A minibinder for a bacterial nucleotidyl transferase domain

How can a small helical protein cover a surface that is partly oily and partly charged? The target, a bacterial polymerase nucleotidyl transferase domain-containing protein, presents leucine and phenylalanine side chains near arginines and aspartates. Burying the first kind is generally favorable, while taking water away from the second has a cost.

The target's sequence is: MERGTLGSRGERYNQHGDAMSNPAEVLAVLAGHLPELHTHAVSGLWVFGSAARGELRPDSDVDVLVEFDRPVSLFEFSRLRRRLEHLLGRRVDLVTRDALKPQMRERILNEAVRAA

The 64-residue starting binder is: SELRRALLDFILRLEDLFKDASEEVKDPIETFRKMYEKASSDESVRKLFKRGKEFVRELYKELQ

Co-folded model of the target and the binder:
């Protein structure tokens, strides 16, 4: 049993299942690290897919769409993905707008929830 | 396709060449491999091939 697992009212983390599966909590964690995200050239960050739809399973990847304010190297991209995984305690499927299939792009952009 | 196969061969060679390297080197190689695995359309494969050429330059630059 983890420290702090006895919940306060309204703290889903503290009364939760074992993994971060609450969409609001995912967004809150990411928003809480804005200064660090900016050091990774992030100009926008969204959650989409099962997490955005409130269907995140304990073992699912968190789908994250990122926009950068400059070109980033694959090294920089990979460091960001790993950092996001550490912050969320889950695997992160990190993509840019260009990586989305054209047909899925509209759907994803319509469902995406901005985290930062 | 020939392009898809060429990219996979390149990635496998990078993975082998850098198998004993630090995580700072191996992580972006793994990331590129994952991008390759998700590339399902001809367009995505072509874009990734272009990215692969840039990746070689990035990898060389980061090792200096």
């Amino acid at each position: 049993m983890e420290r702090g697992t006895l919940g306060s009212r309204g703290e889903r983390y503290n009364q939760h299942g074992d993994a971060m599966s609450n969409p609001a909590e995912v967004l809150a964690v990411l928003a809480g690290h804005l200064p660090e995200l900016h050091t990774h050239a992030v100009s926008g960050l969204w959650v989409f897919g099962s997490a955005a739809r409130g269907e995140l399973r304990p073992d699912s990847d968190v789908d994250v769409l990122v926009e950068f304010d400059r070109p980033v190297s694959l090294f920089e991209f990979s460091r960001l993905r790993r950092r996001l995984e550490h912050l969320l305690g889950r695997r992160v499927d990190l993509v840019t707008r260009d990586a989305l299939k054209p047909q899925m792009r509209e759907r994803i952009l319509n469902e995406a929830v901005r985290a930062a | 396709s020939e392009l898809r196969r060429a990219l996979l061969d390149f990635i496998l060679r990078l993975e082998d060449l850098f198998k004993d390297a630090s995580e700072e080197v191996k992580d972006p190689i793994e990331t590129f491999r994952k991008m390759y695995e998700k590339a399902s359309s001809d367009e995505s494969v072509r874009k990734l091939f272009k990215r692969g050429k840039e990746f070689v330059r990035e990898l060389y630059k980061e090792l200096q």

All structures and outcomes here are computed predictions about the interface, with nothing measured. Each candidate is made from, and compared with, the template, meaning the best design so far. Edits are always to the binder, which meets the target with its second and third helices.

1. Is the candidate with E24→Y, T31→I and R51→F predicted to improve on the starting template? No, it is a large step backward. In the template, T31 on helix 2 rests against target L74 and F77 and hydrogen-bonds to target S78 and R81, while E24 and R51 only graze the site. Isoleucine cannot make those side-chain bonds, but the candidate has no reliable placement on the target, and the blame cannot be divided among the edits.

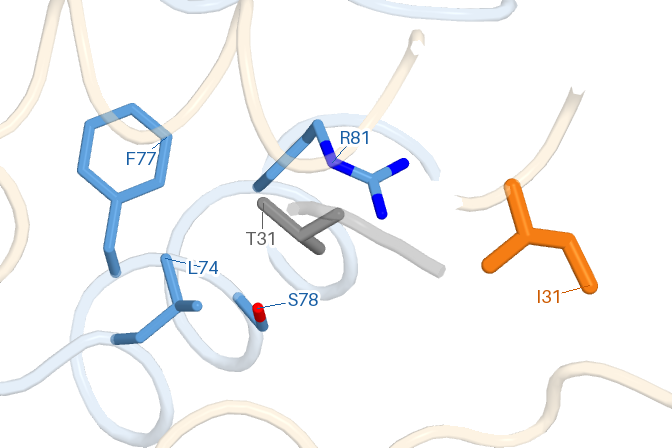
T31→I is overlaid on the template's pose near target L74, F77, S78 and R81, with the old side chain gray, the new one orange and target residues blue. In every panel, a dashed line is a polar contact in that particular model; the text goes by what most predictions agree on, which may be fewer bonds.

2. Is any binding penalty predicted from E58→Y? Yes, a heavy one. E58 on helix 3 lies against target S73 and F75 and hydrogen-bonds to the backbone of target L74. With tyrosine, no convincing complex emerges. The ring may be too bulky here, or unable to reproduce the glutamate's hydrogen bond.

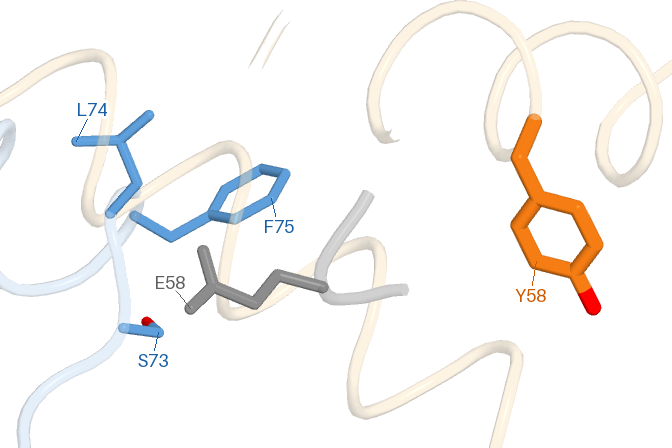
E58→Y is overlaid on the template's pose beside target S73, L74 and F75.

3. Do K47→D, R51→K and L59→A damage predicted binding? They do, severely. Of these helix 3 residues, K47 only brushes target D98 and R51 skims target V72 to L74, whereas L59 sits against target F75. The candidate's position is uncertain. Shortening the leucine or bringing an acid near target D98 could each contribute.

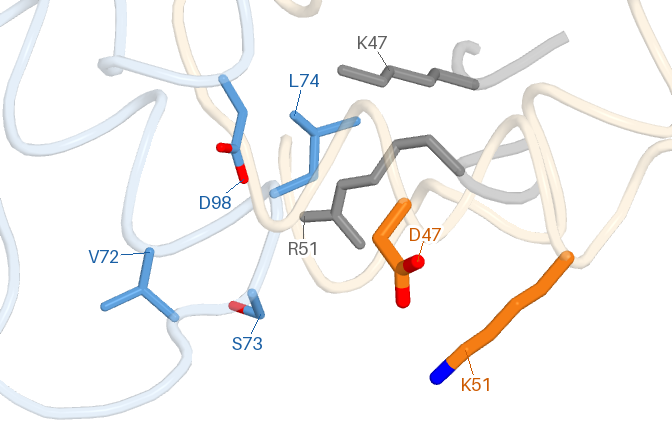
R51→K and K47→D are overlaid on the template's pose near target V72, S73, L74 and D98.

4. Are P28→R, F32→Q and E58→Y expected to improve on the template? No, they set it far back. On helix 2, P28 nestles among target L74, F75 and S78, and F32 meets target L74. Both nonpolar side chains become polar, and no dependable pose remains. Since E58→Y is very harmful alone, the cost of the other two is unknown.

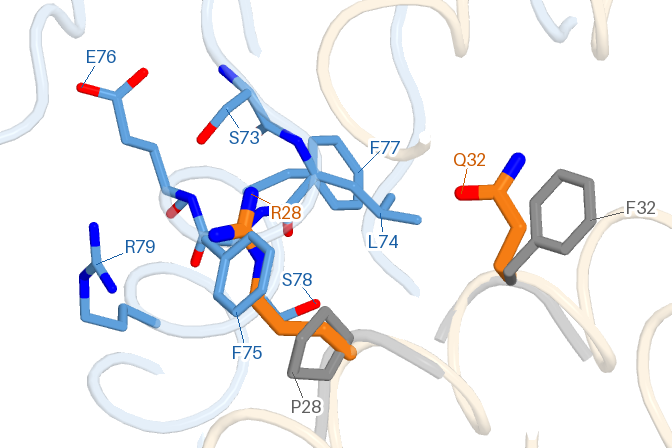
P28→R and F32→Q are overlaid on the template's pose along target S73 to R79.

5. Does L59→A alone carry a predicted binding penalty? Yes, a large one. Leucine reaches the ring of target F75, and with alanine the binder cannot be placed with confidence. Lost hydrophobic contact is a likely reason, and this edit would be enough to account for candidate 3.

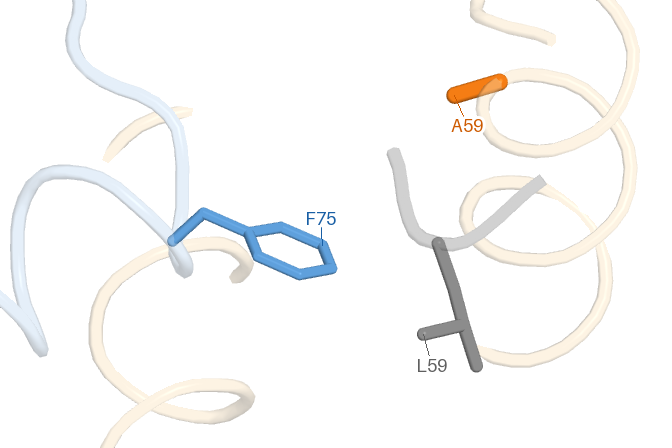
L59→A is overlaid on the template's pose next to target F75.

6. Is modelled binding harmed by F55→M, L59→F and E62→D? It is, badly. Along helix 3 of the template, F55 covers target L74 while L59 and E62 touch target F75. The edits keep each residue's broad chemical class, yet yield no trustworthy complex. This suggests that shape and reach matter here, though no one edit is isolated.

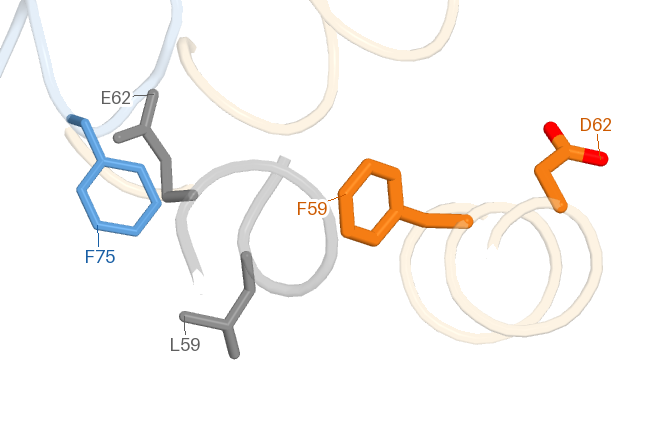
E62→D and L59→F are overlaid on the template's pose around target F75.

7. Is a candidate with F32→Y, S40→K and L59→R predicted to be an improvement? No, it is far worse. Binder F32 and L59 contact target L74 and F75 respectively, and S40, in the loop between helices 2 and 3, just reaches target K101. A hydroxyl and a charge may be unwelcome at the oily patch, but without a reliable pose the cause stays open.

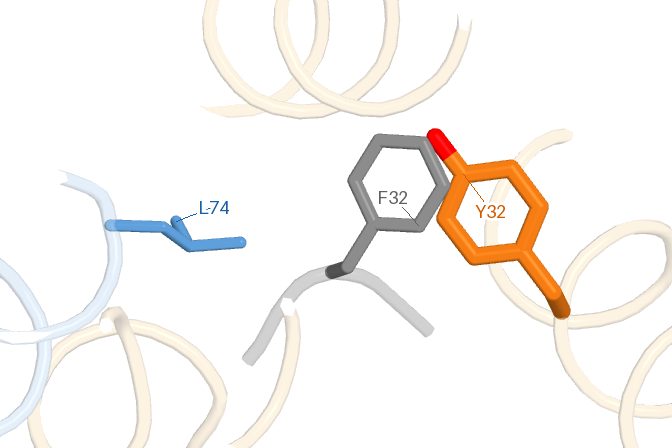
F32→Y is overlaid on the template's pose by target L74.

8. Is any binding penalty expected from S44→Y? None; it is a bonus. Serine, early in helix 3, has no lasting contact with the target, whereas tyrosine lies against target D98 and A99. Elsewhere, binder K47 gains a salt bridge to target D98 and binder F55 gains contact with target F75. The ring probably spans a gap that serine cannot, adding a foothold. This candidate becomes the template.

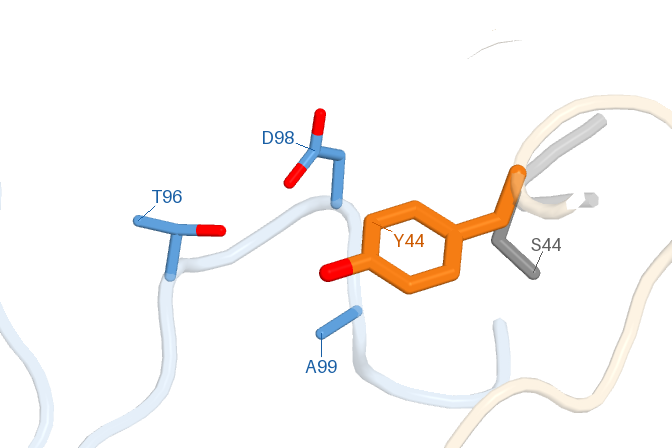
S44→Y appears near target T96, D98 and A99, with the earlier binder overlaid on the candidate's pose.

9. Does K38→R damage predicted binding? It doesn't; the prediction holds about steady. K38 on helix 2 forms a salt bridge with target D93. Arginine keeps it and also touches target V95, while binder E30 gains a bridge to target R81. The added contacts bring no clear benefit, so the template keeps lysine.

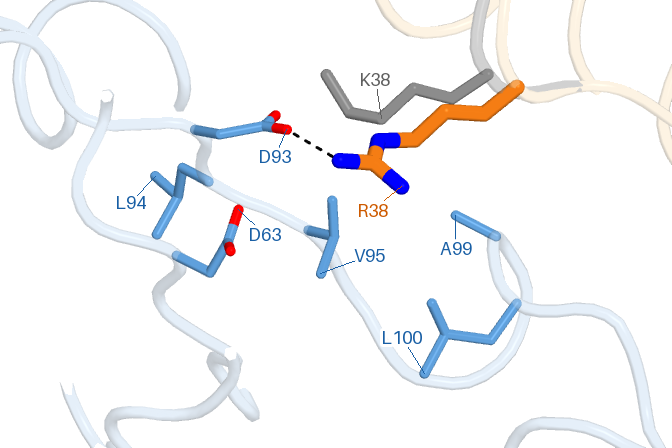
K38→R is shown with target residues including D93, L94 and V95.

10. Is K38→A predicted to improve on the template? No, the two are roughly equal. Alanine gives up the salt bridge to target D93 and only grazes target A99 and K101. The bridge seems to be worth little, perhaps because water serves both charges nearly as well. The edit is not kept.

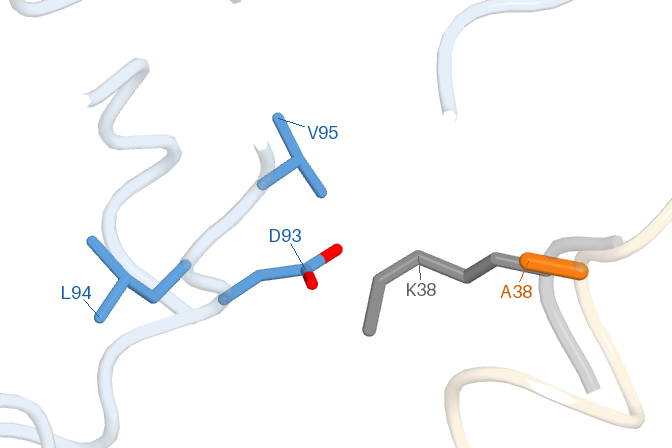
K38→A is shown beside target D93, L94 and V95.

11. Is there a computed binding penalty from S40→Q? Yes, a steep one. The loop serine makes only glancing contact with target K101, yet glutamine leaves the binder without a credible position. The contacts do not explain this, although the loop may have little room for a longer side chain.

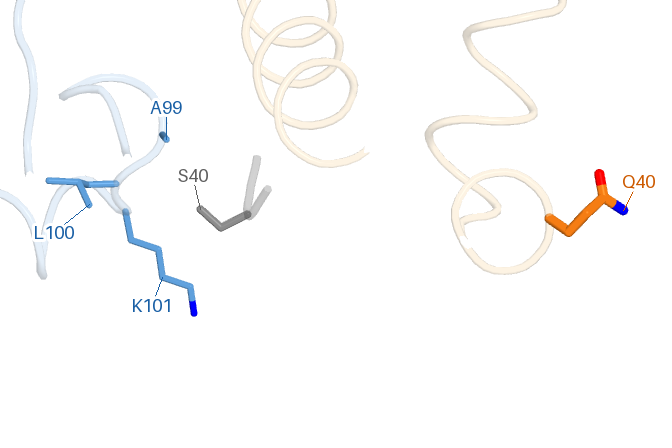
S40→Q is overlaid on the template's pose near target A99, L100 and K101.

12. Do P28→Q, K34→E and K38→N hurt modelled binding? They do; it suffers greatly. On helix 2, K34 sits near the like charge of target R91, so a reversal might seem helpful, but the resulting complex is too uncertain to show a new pairing. Binder K38's bridge to target D93 already looks dispensable. Losing P28's fit against target L74, F75 and S78 is a plausible cause, though unproven.

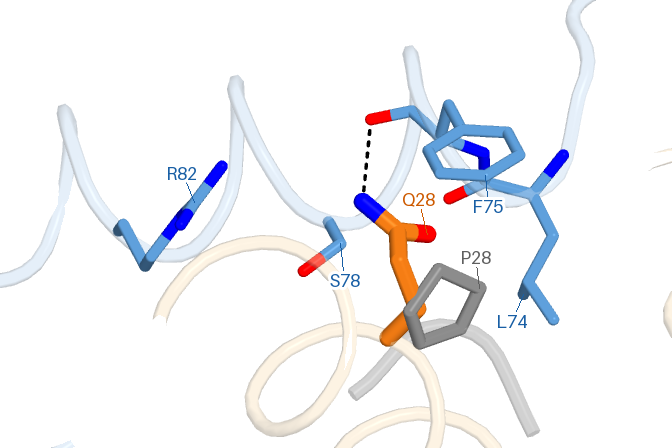
P28→Q is shown among target L74, F75, S78 and R82.

13. Are S40→F, Y44→K and R51→W expected to make a better design? No, a much poorer one. The edits put bulk in the loop near target K101, remove the ring lying on target D98 and A99, and replace an arginine that now hydrogen-bonds to the backbone of target V72. No reliable pose results, and any of the three could be responsible.

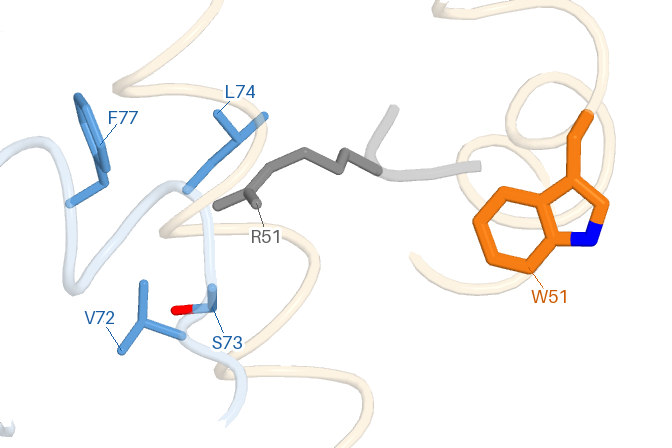
R51→W is overlaid on the template's pose near target V72, S73, L74 and F77.

14. Does F32→V cost anything in predicted binding? Yes, a great deal. Phenylalanine extends from helix 2 to target L74, and with valine the binder's placement becomes doubtful. Hydrophobicity alone seems insufficient: valine is shorter, and its branching near the backbone suits a helix less well.

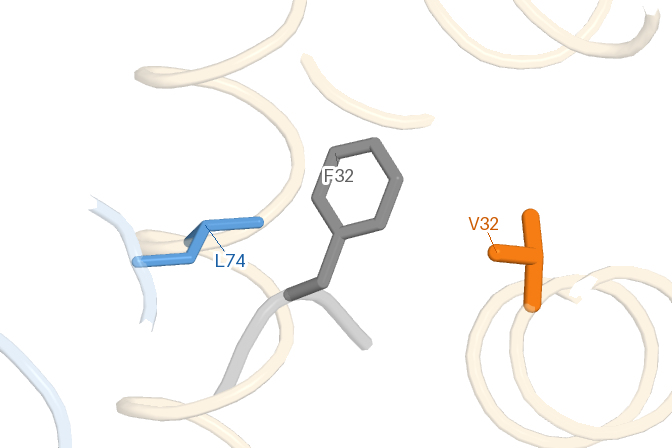
F32→V is overlaid on the template's pose beside target L74.

15. Do K38→M, F55→Y and L59→F weaken computed binding? They do, sharply. Binder M38 trades the bridge to target D93 for contact with target V95, and Y55 still covers target L74 and F75. F59, although larger than leucine, scarcely meets target F75. That looser fit may matter, as may the new hydroxyl at the oily patch, but their effects cannot be separated.

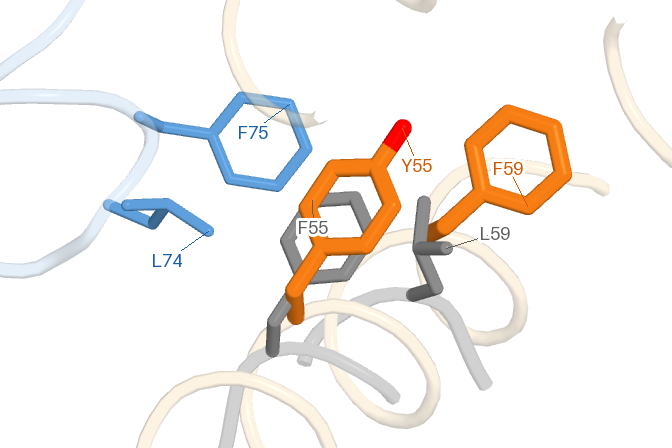
F55→Y and L59→F are shown with target L74 and F75.

16. Is the candidate with D27→E, T31→V and S40→P predicted to improve on the template? Yes, by a wide margin. On helix 2, E27 keeps the contact and salt bridge with target R82, though a backbone hydrogen bond to target S78 is lost. V31 gives up threonine's hydrogen bonds to target S78 and R81 but fits against both, as well as target F77. In the loop, P40 lies along target A99, L100 and K101, where serine only brushed the last of these. Proline may stiffen the loop while adding contact, and valine preserves threonine's shape, unlike the larger isoleucine of candidate 1. No edit can be credited alone, and all three pass into the new template.

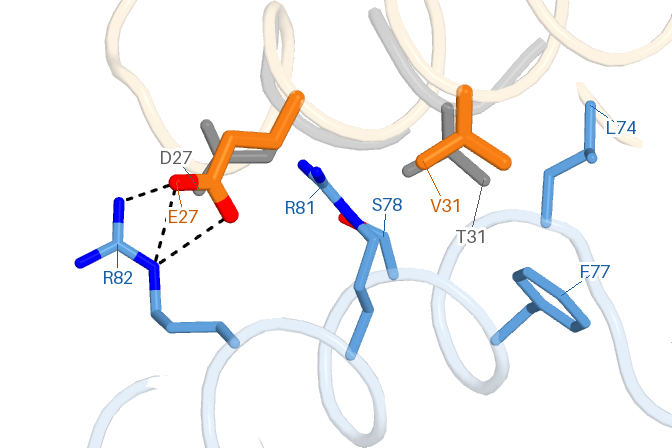
T31→V and D27→E are shown with target L74, F77, S78, R81 and R82.

17. Is any binding penalty predicted from K47→R? None, and no bonus either. Both side chains reach from helix 3 to form a salt bridge with target D98, so either positive group appears to serve. The template retains lysine.

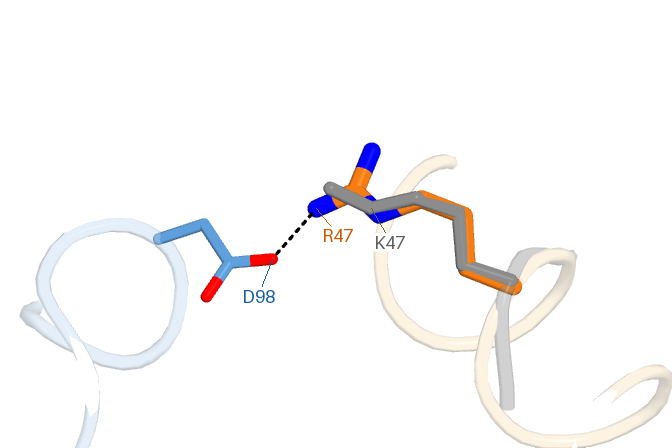
K47→R is shown next to target D98.

18. Does Y44→R damage modelled binding? It does, and the loss is large. Tyrosine rests on target D98 and A99, while arginine keeps the A99 contact and forms a salt bridge with D98. Binder K47 already pairs with that aspartate in the template, so another flexible cation may be a poor exchange for a broad, rigid ring. Tyrosine stays.

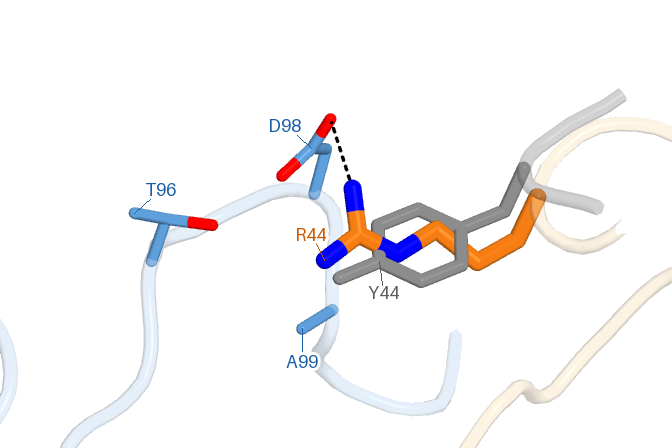
Y44→R is shown near target T96, D98 and A99.

19. Is L59→I expected to improve on the template? No, it comes out about level. Isoleucine meets target F75 as leucine does. Set beside the alanine result, this suggests that the position needs a hydrophobic side chain of about this size, with some freedom in branching. Leucine is retained.

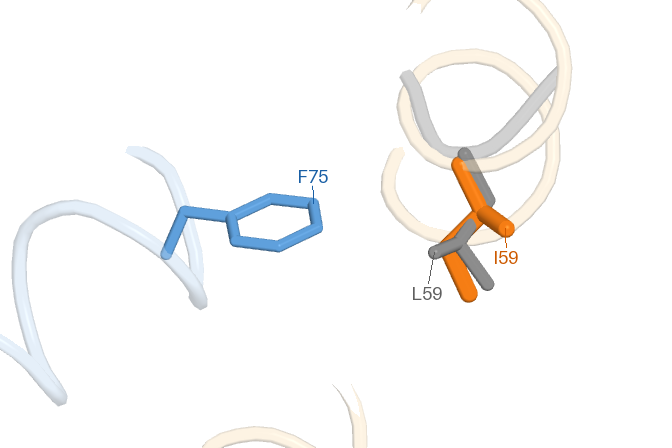
L59→I is shown beside target F75.

The best design overall is candidate 16, which carries D27→E, T31→V and S40→P along with the earlier S44→Y. It is predicted to bind far better than the starting design, and its interface is modelled with confidence.

Its sequence is: SELRRALLDFILRLEDLFKDASEEVKEPIEVFRKMYEKAPSDEYVRKLFKRGKEFVRELYKELQ

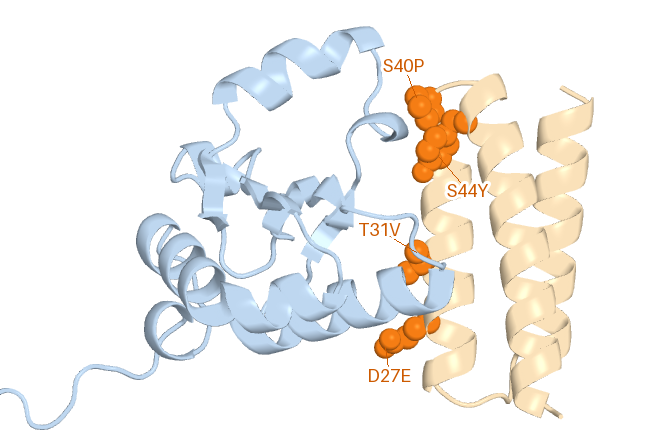
The whole final complex is shown with the target pale blue, the binder pale orange and the side chains that differ from the start as orange spheres.

What, then, does this target want from a binder? The predictions favor a closely fitted nonpolar cover for target L74, F75 and F77, supplied by binder P28, V31, F32, M35, F55 and L59. Single edits support phenylalanine over valine at 32, leucine or isoleucine over alanine at 59, and glutamate over tyrosine at neighboring 58. They also support a second foothold around target D98 and A99 through tyrosine at binder 44. Proline at 40 extends that foothold to target L100 and K101, and is favored as a set with glutamate at 27, facing target R82, and valine at 31.

The salt bridges tested singly appear less demanding: binder 47 accepts lysine or arginine opposite target D98, and 38 accepts even alanine opposite target D93. The predictions argue against shrinking the hydrophobic side chains at 32 and 59, placing glutamine in the loop at 40, or trading the ring at 44 for an extra charge pair.